# Refining a minibinder against a bacterial polyketide cyclase

A leucine sits just past a pair of arginines on a largely nonpolar helix of this bacterial polyketide cyclase. That helix and the strands and loops beside it form the site for a 74-residue minibinder.

Target sequence: MSGRATVDISQRIMAPAGSVASYLSDFRNARNWMVGVEEIEDLGGDAYRLHLESPVGRLRPEARVVERSGGRIRWVYTSTVEGGGTVEVRPEGEGCCTVRYTGSFAPEGAVLRRAARLAGMERFARRNGERSLVRLKALMEAGRYR

Starting binder: HDDDDDDLDDEEFLEELRELLQEMKEELRERRRSGGSGEESELIQFLASGVADFVRRNFPDNPEVQELLAAFFA

Computed backbone of the complex, before any changes:
């Protein structure tokens, strides 16, 4: 009931874990795989502004990458909402891996948390996260070269 | 059932909707008076649009809903 959206989803990808991890380590690439992200501005210092578009409106949260190592990238939102996300890659044999996205975010304050709950923010985030991982799968499995 | 509403009956829901929209409008006014960032105003409007979408789907053609939403988005 908290008005906090939480997501914990996974996607198997038939591509080498190292290739997937390398792609994910550049947060700017998220414009190619995160659904709803039209652009990512590089603000320097591992800070970014995401341009999110949806049928119900536009948001431009800022995020900071706080961890980037070992097949894992983690960020926190520094504007608009409280929260963050993690994407990590687990090898599963030759040419195969599983990518896990975990995220949690909420607006500040009880009023906006009630609005977020009624608006279905968690369902929206979960659906978009699942679609994003499917897009990542398609990109990595298409054999992107050099 | 992933996305169940636990319920209010329709009359209680509409009362809670009115209160929520009034409080959201007060939050928007406060952010504007205090010189707050446009990003927070964007979030309030984004959430209000999401609430409006939910309510229009669940209470189509309800005049009270239409009036509440019109007052907020005026």
């Amino acid at each position: 009931m908290s008005g906090r959206a939480t997501v914990d989803i996974s996607q198997r990808i038939m591509a080498p874990a190292g290739s997937v991890a390398s792609y994910l380590s550049d947060f700017r690439n998220a414009r190619n795989w995160m659904v709803g992200v039209e652009e990512i501005e590089d603000l320097g210092g591992d800070a970014y502004r995401l341009h999110l578009e949806s049928p119900v409106g536009r948001l431009r949260p800022e995020a900071r990458v706080v961890e980037r190592s070992g097949g894992r990238i983690r960020w926190v939102y520094t504007s608009t909402v409280e929260g963050g996300g993690t994407v990590e890659v687990r090898p599963e044999g030759e040419g195969c891996c599983t990518v896990r996205y975990t995220g949690s975010f909420a607006p500040e304050g009880a009023v906006l948390r009630r609005a977020a709950r009624l608006a279905g923010m968690e369902r929206f985030a979960r659906r978009n996260g699942e679609r994003s991982l499917v897009r990542l799968k398609a990109l990595m499995e298409a054999g992107r070269y050099r | 059932h992933d996305d169940d509403d636990d319920d209010l009956d329709d009359e209680e829901f509409l009362e809670e909707l009115r209160e929520l929209l009034q409080e959201m409008k007060e939050e928007l006014r406060e952010r504007r008076r205090s010189g707050g960032s446009g990003e927070e105003s964007e979030l309030i409007q984004f959430l209000a649009s999401g609430v409006a979408d939910f309510v229009r789907r669940n209470f189509p053609d309800n005049p009270e809903v239409q009036e509440l939403l019109a007052a907020f988005f005026a």

The binder's first helix lies along target V111, R114, A115 and L118. Its second spans the gap between the target helix and target V56, G57 and L59. Every structure and effect described here is computed, not measured, and judged at the modelled interface.

Each variant is compared with the parent, the best design so far. Changes are always in the binder, and the residues they touch belong to the target.

Variant 1. D5P+F54V changes loop residue D5, which has no steady contact, and second-helix F54, which packs on target L118. Placed in the starting design, the pair favorably shifts predicted binding and becomes the parent. P5 remains out of contact, V54 rests on target A119, and binder M24 gains target L112. A smaller side chain may let the helices settle closer, though the proline could also contribute.

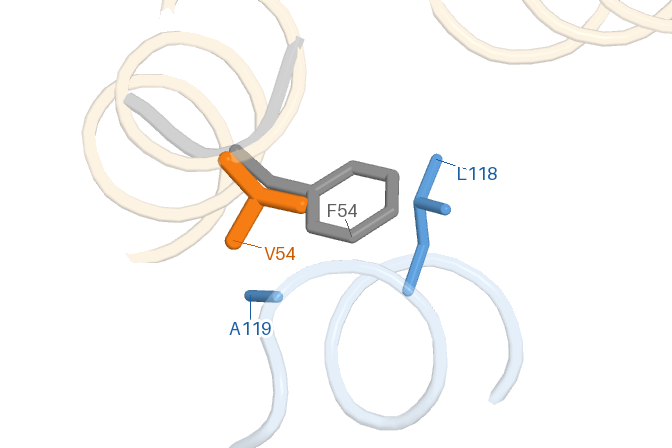
F54V beside target L118 and A119, with the old side chain gray, the new one orange and target residues blue, as in all close-ups. Dashes in these pictures mark polar contacts in a single prediction; the discussion ignores those that don't recur across predictions.

Variant 2. F13Y+F46V alters first-helix F13, which lies on target L118, and second-helix F46, which covers target V56, G57 and L59. The computed verdict is strongly detrimental. No reliable binding arrangement emerges, so there are no new contacts to read. Glycine leaves an open surface that a ring can cover more easily than valine, but either change could be responsible.

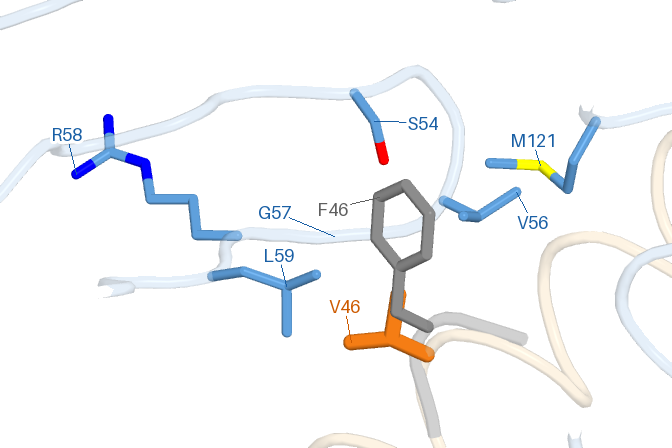
F46V near target V56, G57 and L59.

Variant 3. F46V+V51I pairs the same valine with a change at second-helix V51, which packs on target A115, L118 and A119. Predicted affinity shows a large loss. I51 keeps those partners, whereas V46 loses target G57 and binder M24 slips off target L112. Thinner coverage of the strand is a plausible cause.

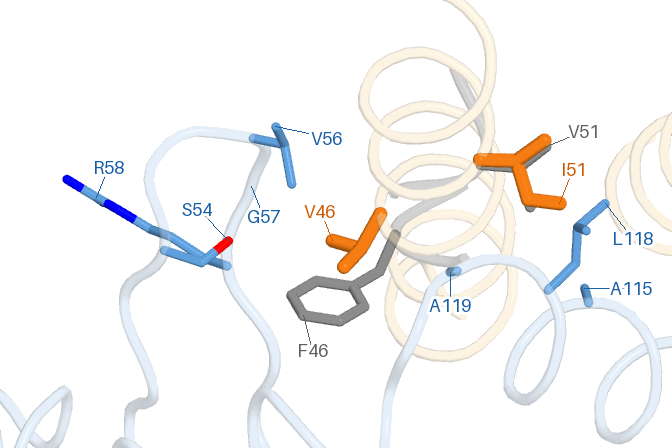
F46V+V51I with target V56, G57, A115, L118 and A119.

Variant 4. L20V+F46V shortens first-helix L20, which contacts target R114 and A115, and again removes the ring over the strand. The bottom line is much poorer predicted binding. V20 adds target L118 and binder E16 forms new salt bridges, but V46 holds only target L59. F46V is common to these losses, making it the main suspect in this parent.

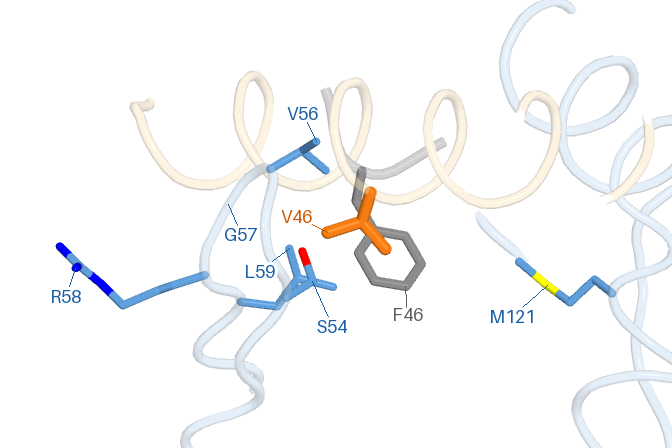
F46V among target V56, G57, L59 and M121.

Variant 5. L20M+V51W replaces the residues that flank target A115, with L20 also touching R114 and V51 reaching L118 and A119. Together they shift predicted binding very unfavorably. The model cannot place the binder with confidence. Tryptophan is probably too bulky where the helices meet across small alanines, although methionine's part is unknown.

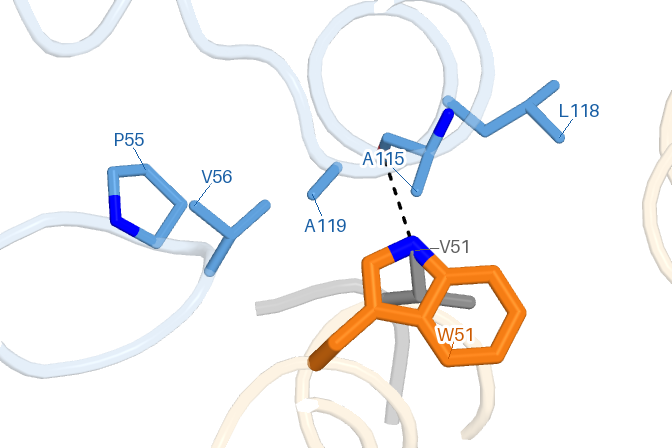
V51W facing target A115, L118 and A119.

Variant 6. M24F+E42K changes first-helix M24, which packs on target L112 and A115, and second-helix E42, which forms salt bridges with target R58 and R60. This variant is predicted to be highly detrimental. Its position on the target becomes uncertain. Lysine would put positive charge beside arginines, and a rigid ring may not fit where flexible methionine does.

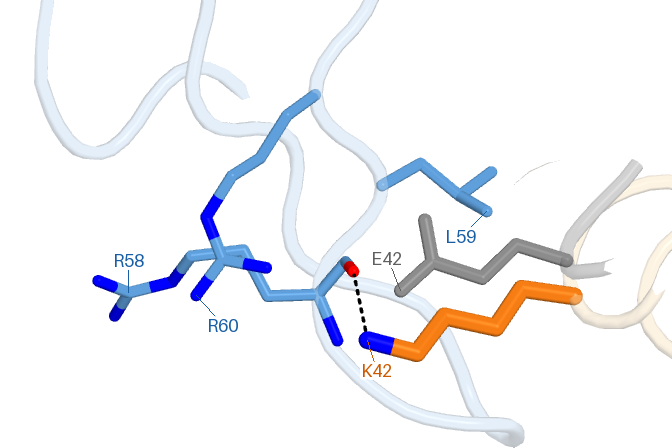
E42K next to target R58, L59 and R60.

Variant 7. L20V+V51I revisits L20, on target R114 and A115, and V51, on target A115, L118 and A119. The result is a predicted affinity gain, and both changes carry forward. V20 adds target L118 while I51 keeps its partners. Binder E16 and E19 now pair with target R114, and E16 also packs on L118. Trimming one helix while filling out the other may improve the fit. Each change previously lost alongside F46V, which strengthens the case against that valine in the earlier parent.

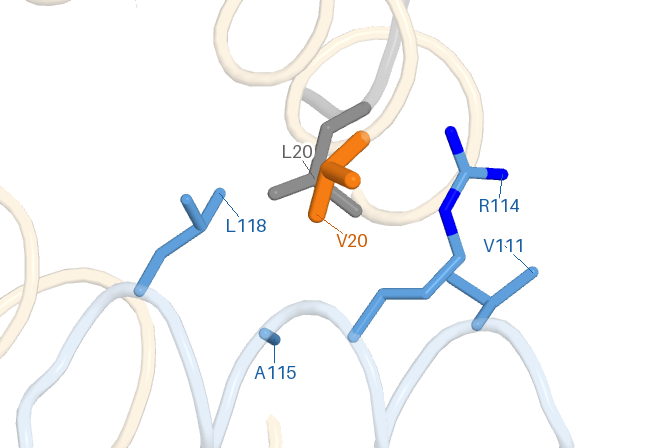
L20V against target V111, R114, A115 and L118.

Variant 8. E19P+E40F changes first-helix E19, salt-bridged to target R114, and second-helix E40, which has no lasting contact. Overall, predicted binding is about the same, and the parent stays. P19 only grazes R114, F40 packs on target L112, and binder L8 reaches target R117. New packing may offset the lost bridge, or other glutamates near R114 may make E19 dispensable.

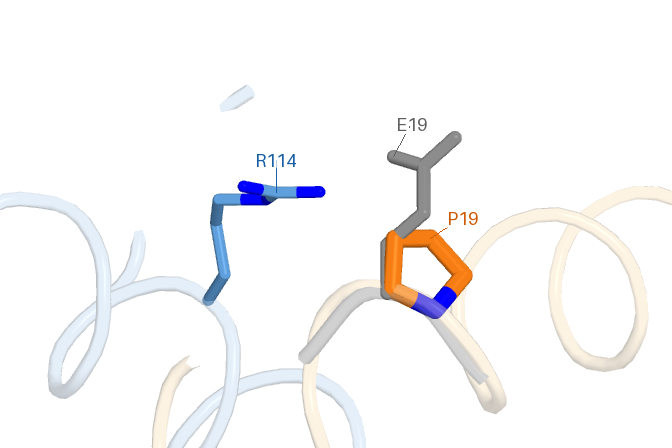
E19P beside target R114.

Variant 9. F13V+L43N removes the ring on target L118 and changes second-helix L43, which nestles among target L59, T80 and L112. In the parent, these changes are expected to weaken binding sharply. No dependable complex is found. Asparagine would bury a polar amide in a mostly greasy patch, and valine may fall short of L118.

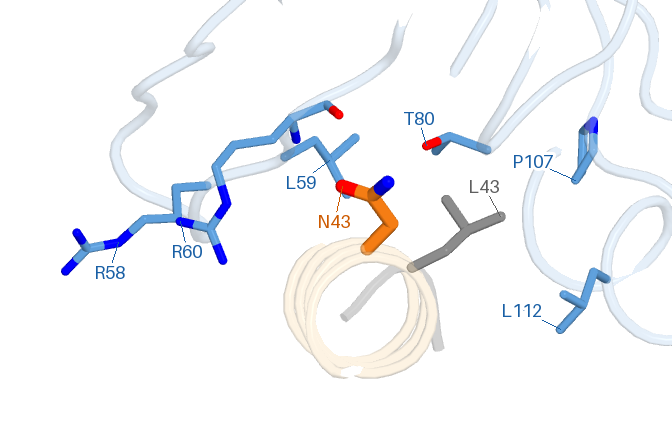
L43N, laid onto the parent's pose, near target L59, T80, P107 and L112.

Variant 10. M24I+L47V changes M24, now touching target A115, and second-helix L47, which packs on target L112, A115 and A116. The modelled verdict is severely detrimental. The binder has no well-defined placement. Both replacements branch close to the backbone, which helices tolerate less well, and valine could leave a gap in the middle of the interface.

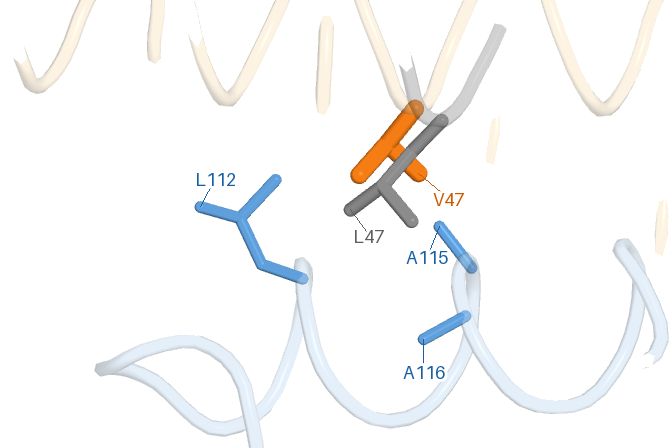
L47V over target L112, A115 and A116.

Variant 11. V20I+L47M enlarges V20, which sits on target R114, A115 and L118, and reshapes L47, over target L112, A115 and A116. Predicted affinity drops steeply. Again the model settles on no convincing arrangement. Both changes are nonpolar, so side-chain shape seems to matter around A115, though their effects cannot be separated.

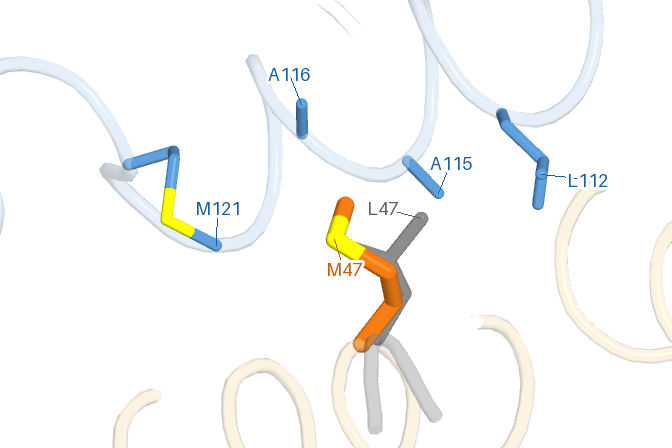
L47M with target L112, A115, A116 and M121.

Variant 12. F13Y+S49R adds a hydroxyl to the ring on target L118 and lengthens second-helix S49, which packs on target V56. The upshot is improved predicted binding, and this variant becomes the parent. Y13 hydrogen-bonds to the backbone of L118, binder R49 does the same at V56, and both keep their packing. Either bond could help secure an edge of the interface. Tyrosine is evidently compatible here, despite the loss in variant 2.

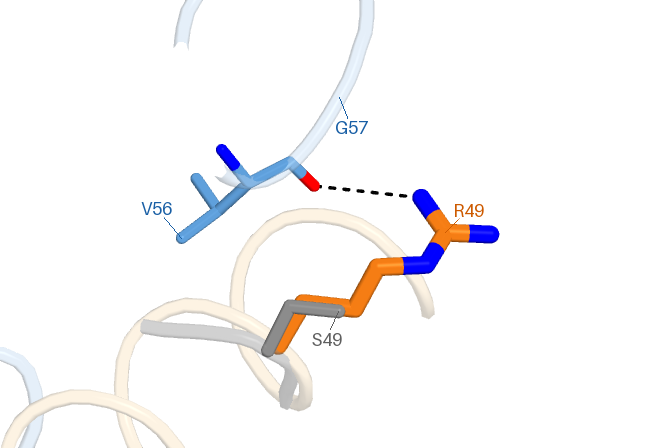
S49R beside target V56 and G57.

Variant 13. M24Q+V54L changes M24, on target A115, and V54, on target A119. The pair moves predicted binding far in the unfavorable direction. The complex cannot be modelled with confidence. Glutamine brings polarity to a nonpolar contact, and leucine may crowd A119, which would fit the earlier gain when F54 became smaller.

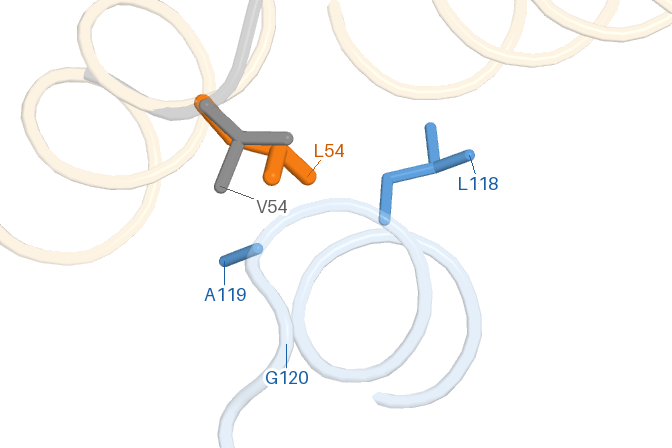
V54L, laid onto the parent's pose, near target L118, A119 and G120.

Variant 14. E16D+V54M shortens first-helix E16, which bridges to target R114 and packs on L118, and lengthens V54, on target A119. It is computed to be detrimental. D16 retains both contacts, but M54 merely brushes target L118, A119 and G120. Compact valine seems to seat better there, and aspartate's weaker helix preference may add a cost.

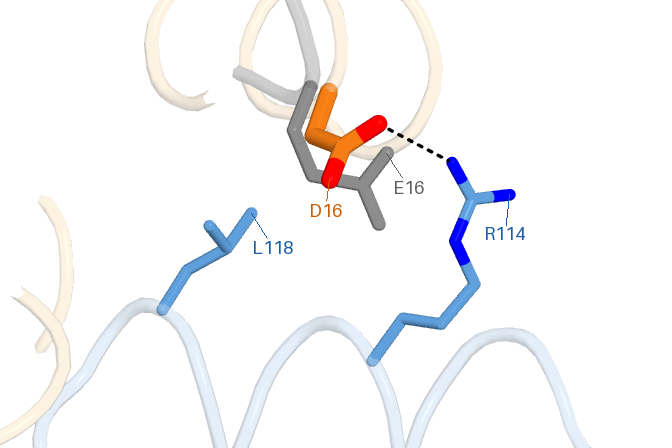
E16D with target R114 and L118.

Variant 15. E23D+E39F changes first-helix E23, which packs on target V111 and bridges to R114, and second-helix E39, which skims target S79 and T80. The prediction is an affinity loss. D23 keeps its partners and F39 adds packing on target R60 and T80, so the contacts do not explain the decline.

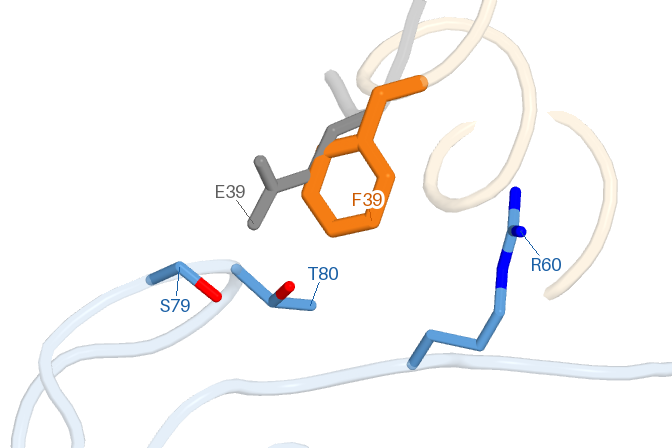
E39F near target R60, S79 and T80.

Variant 16. Y13L+L47W replaces the tyrosine bonded to the backbone of target L118 and the leucine over target L112, A115 and A116. The net result is far poorer predicted binding. The binder shifts, with W47 leaving the alanines to contact target V56, L59, V81, P107 and L112. L13 hardly reaches L118, binder L43 loses target L59, and binder R49 loses target V56. The large ring appears to find room at its neighbors' expense.

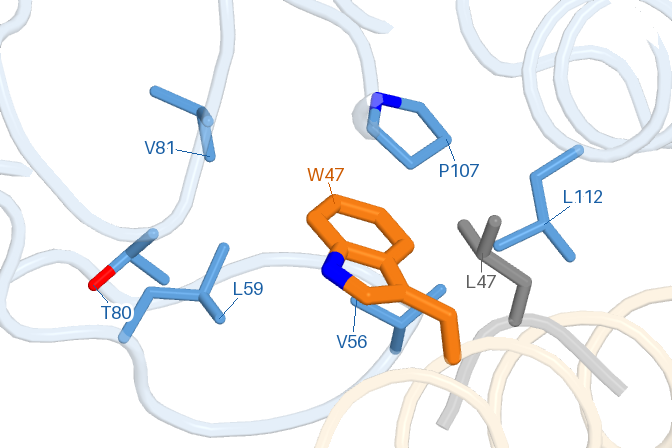
L47W, with the old binder laid onto the new pose, among target V56, L59, V81, P107 and L112.

Variant 17. D6E+R49G changes loop residue D6, which has no steady partner, and binder R49, which packs on and hydrogen-bonds to target V56. The changes leave predicted binding roughly where it was and are not kept. G49 scarcely touches V56, while E6 pairs with target R123 and binder E42 with target R60. Either these salt bridges compensate or the arginine contributes little.

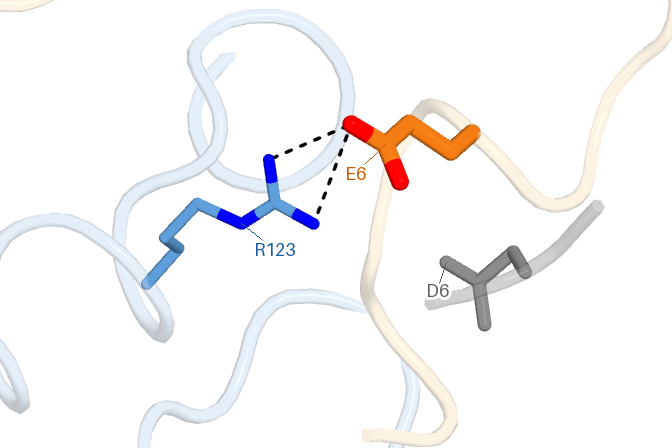
D6E beside target R123.

Variant 18. F46V+R57E removes the ring over target V56, G57 and L59 and reverses the charge of second-helix R57, which makes no steady contact. The predicted effect is inconsequential, so the parent stays. This time V46 keeps all of the ring's partners. E57 remains out of contact, while binder E39 packs on target L59 and R60 and hydrogen-bonds to the R60 backbone. The cost of F46V apparently depends on context: this parent may hold the helix in place better, or R57E may compensate.

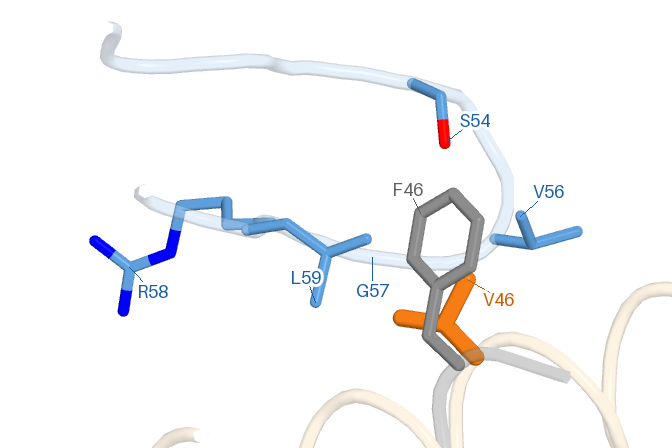
F46V over target V56, G57 and L59.

Variant 19. L8Y+E16R changes loop residue L8, which packs on target R117, and E16, which pairs with target R114 and touches L118. Predicted affinity falls heavily. Y8 has no stable contact, R16 only brushes L118, and binder E19 also loses its bridge to R114. Charge repulsion is a likely contributor, alongside the lost loop packing.

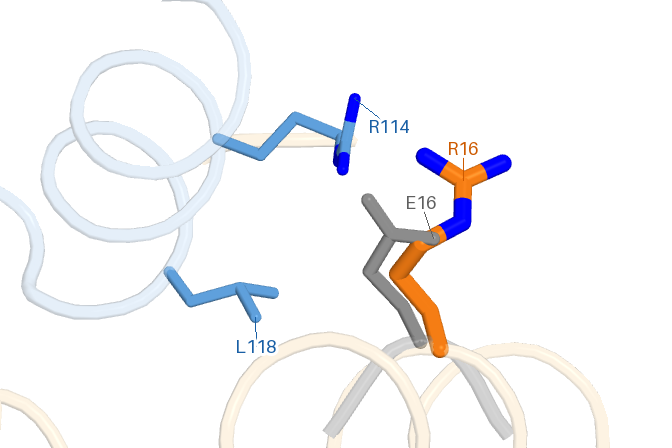
E16R near target R114 and L118.

The best design overall is variant 12, which carries D5P+F13Y+L20V+S49R+V51I+F54V. It is predicted to bind far better than the starting design, with a confidently modelled interface.

Final binder: HDDDPDDLDDEEYLEELREVLQEMKEELRERRRSGGSGEESELIQFLARGIADVVRRNFPDNPEVQELLAAFFA

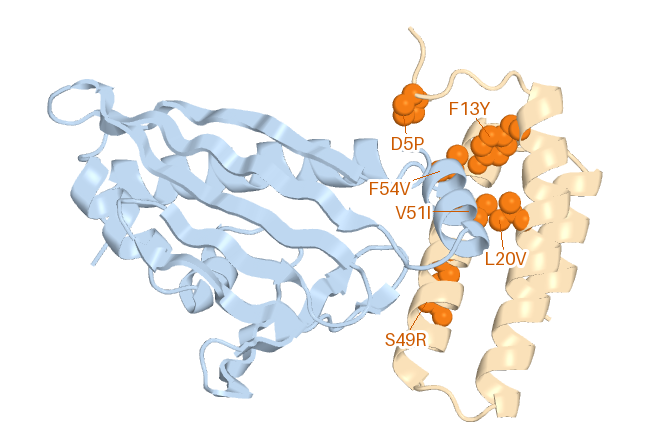
The final complex, with the target pale blue, the binder pale orange and side chains that differ from the start as orange spheres.

Because changes come in pairs, preferences at single positions remain inferences. The predictions favor a closely fitted nonpolar core: binder L43 against target L59, T80 and L112, I44 on L112, and L47 over L112, A115 and A116. Around target A115, L118 and A119, they favor binder V20, M24 and I51, with a compact V54. Phenylalanine at binder position 46 is the safer cover for target V56, G57 and L59, although valine is tolerated in one setting.

At the edges, the predictions favor binder Y13 for packing and hydrogen bonding at target L118, and glutamates at positions 16 and 23 facing target R114. Binder positions 19 and 49 look more forgiving. They disfavor tryptophan at 47 or 51, polar side chains at 24 or 43, other departures from M24 and L47 even when nonpolar, longer side chains at 54, and positive charge at 16 or 42, where the target presents arginines.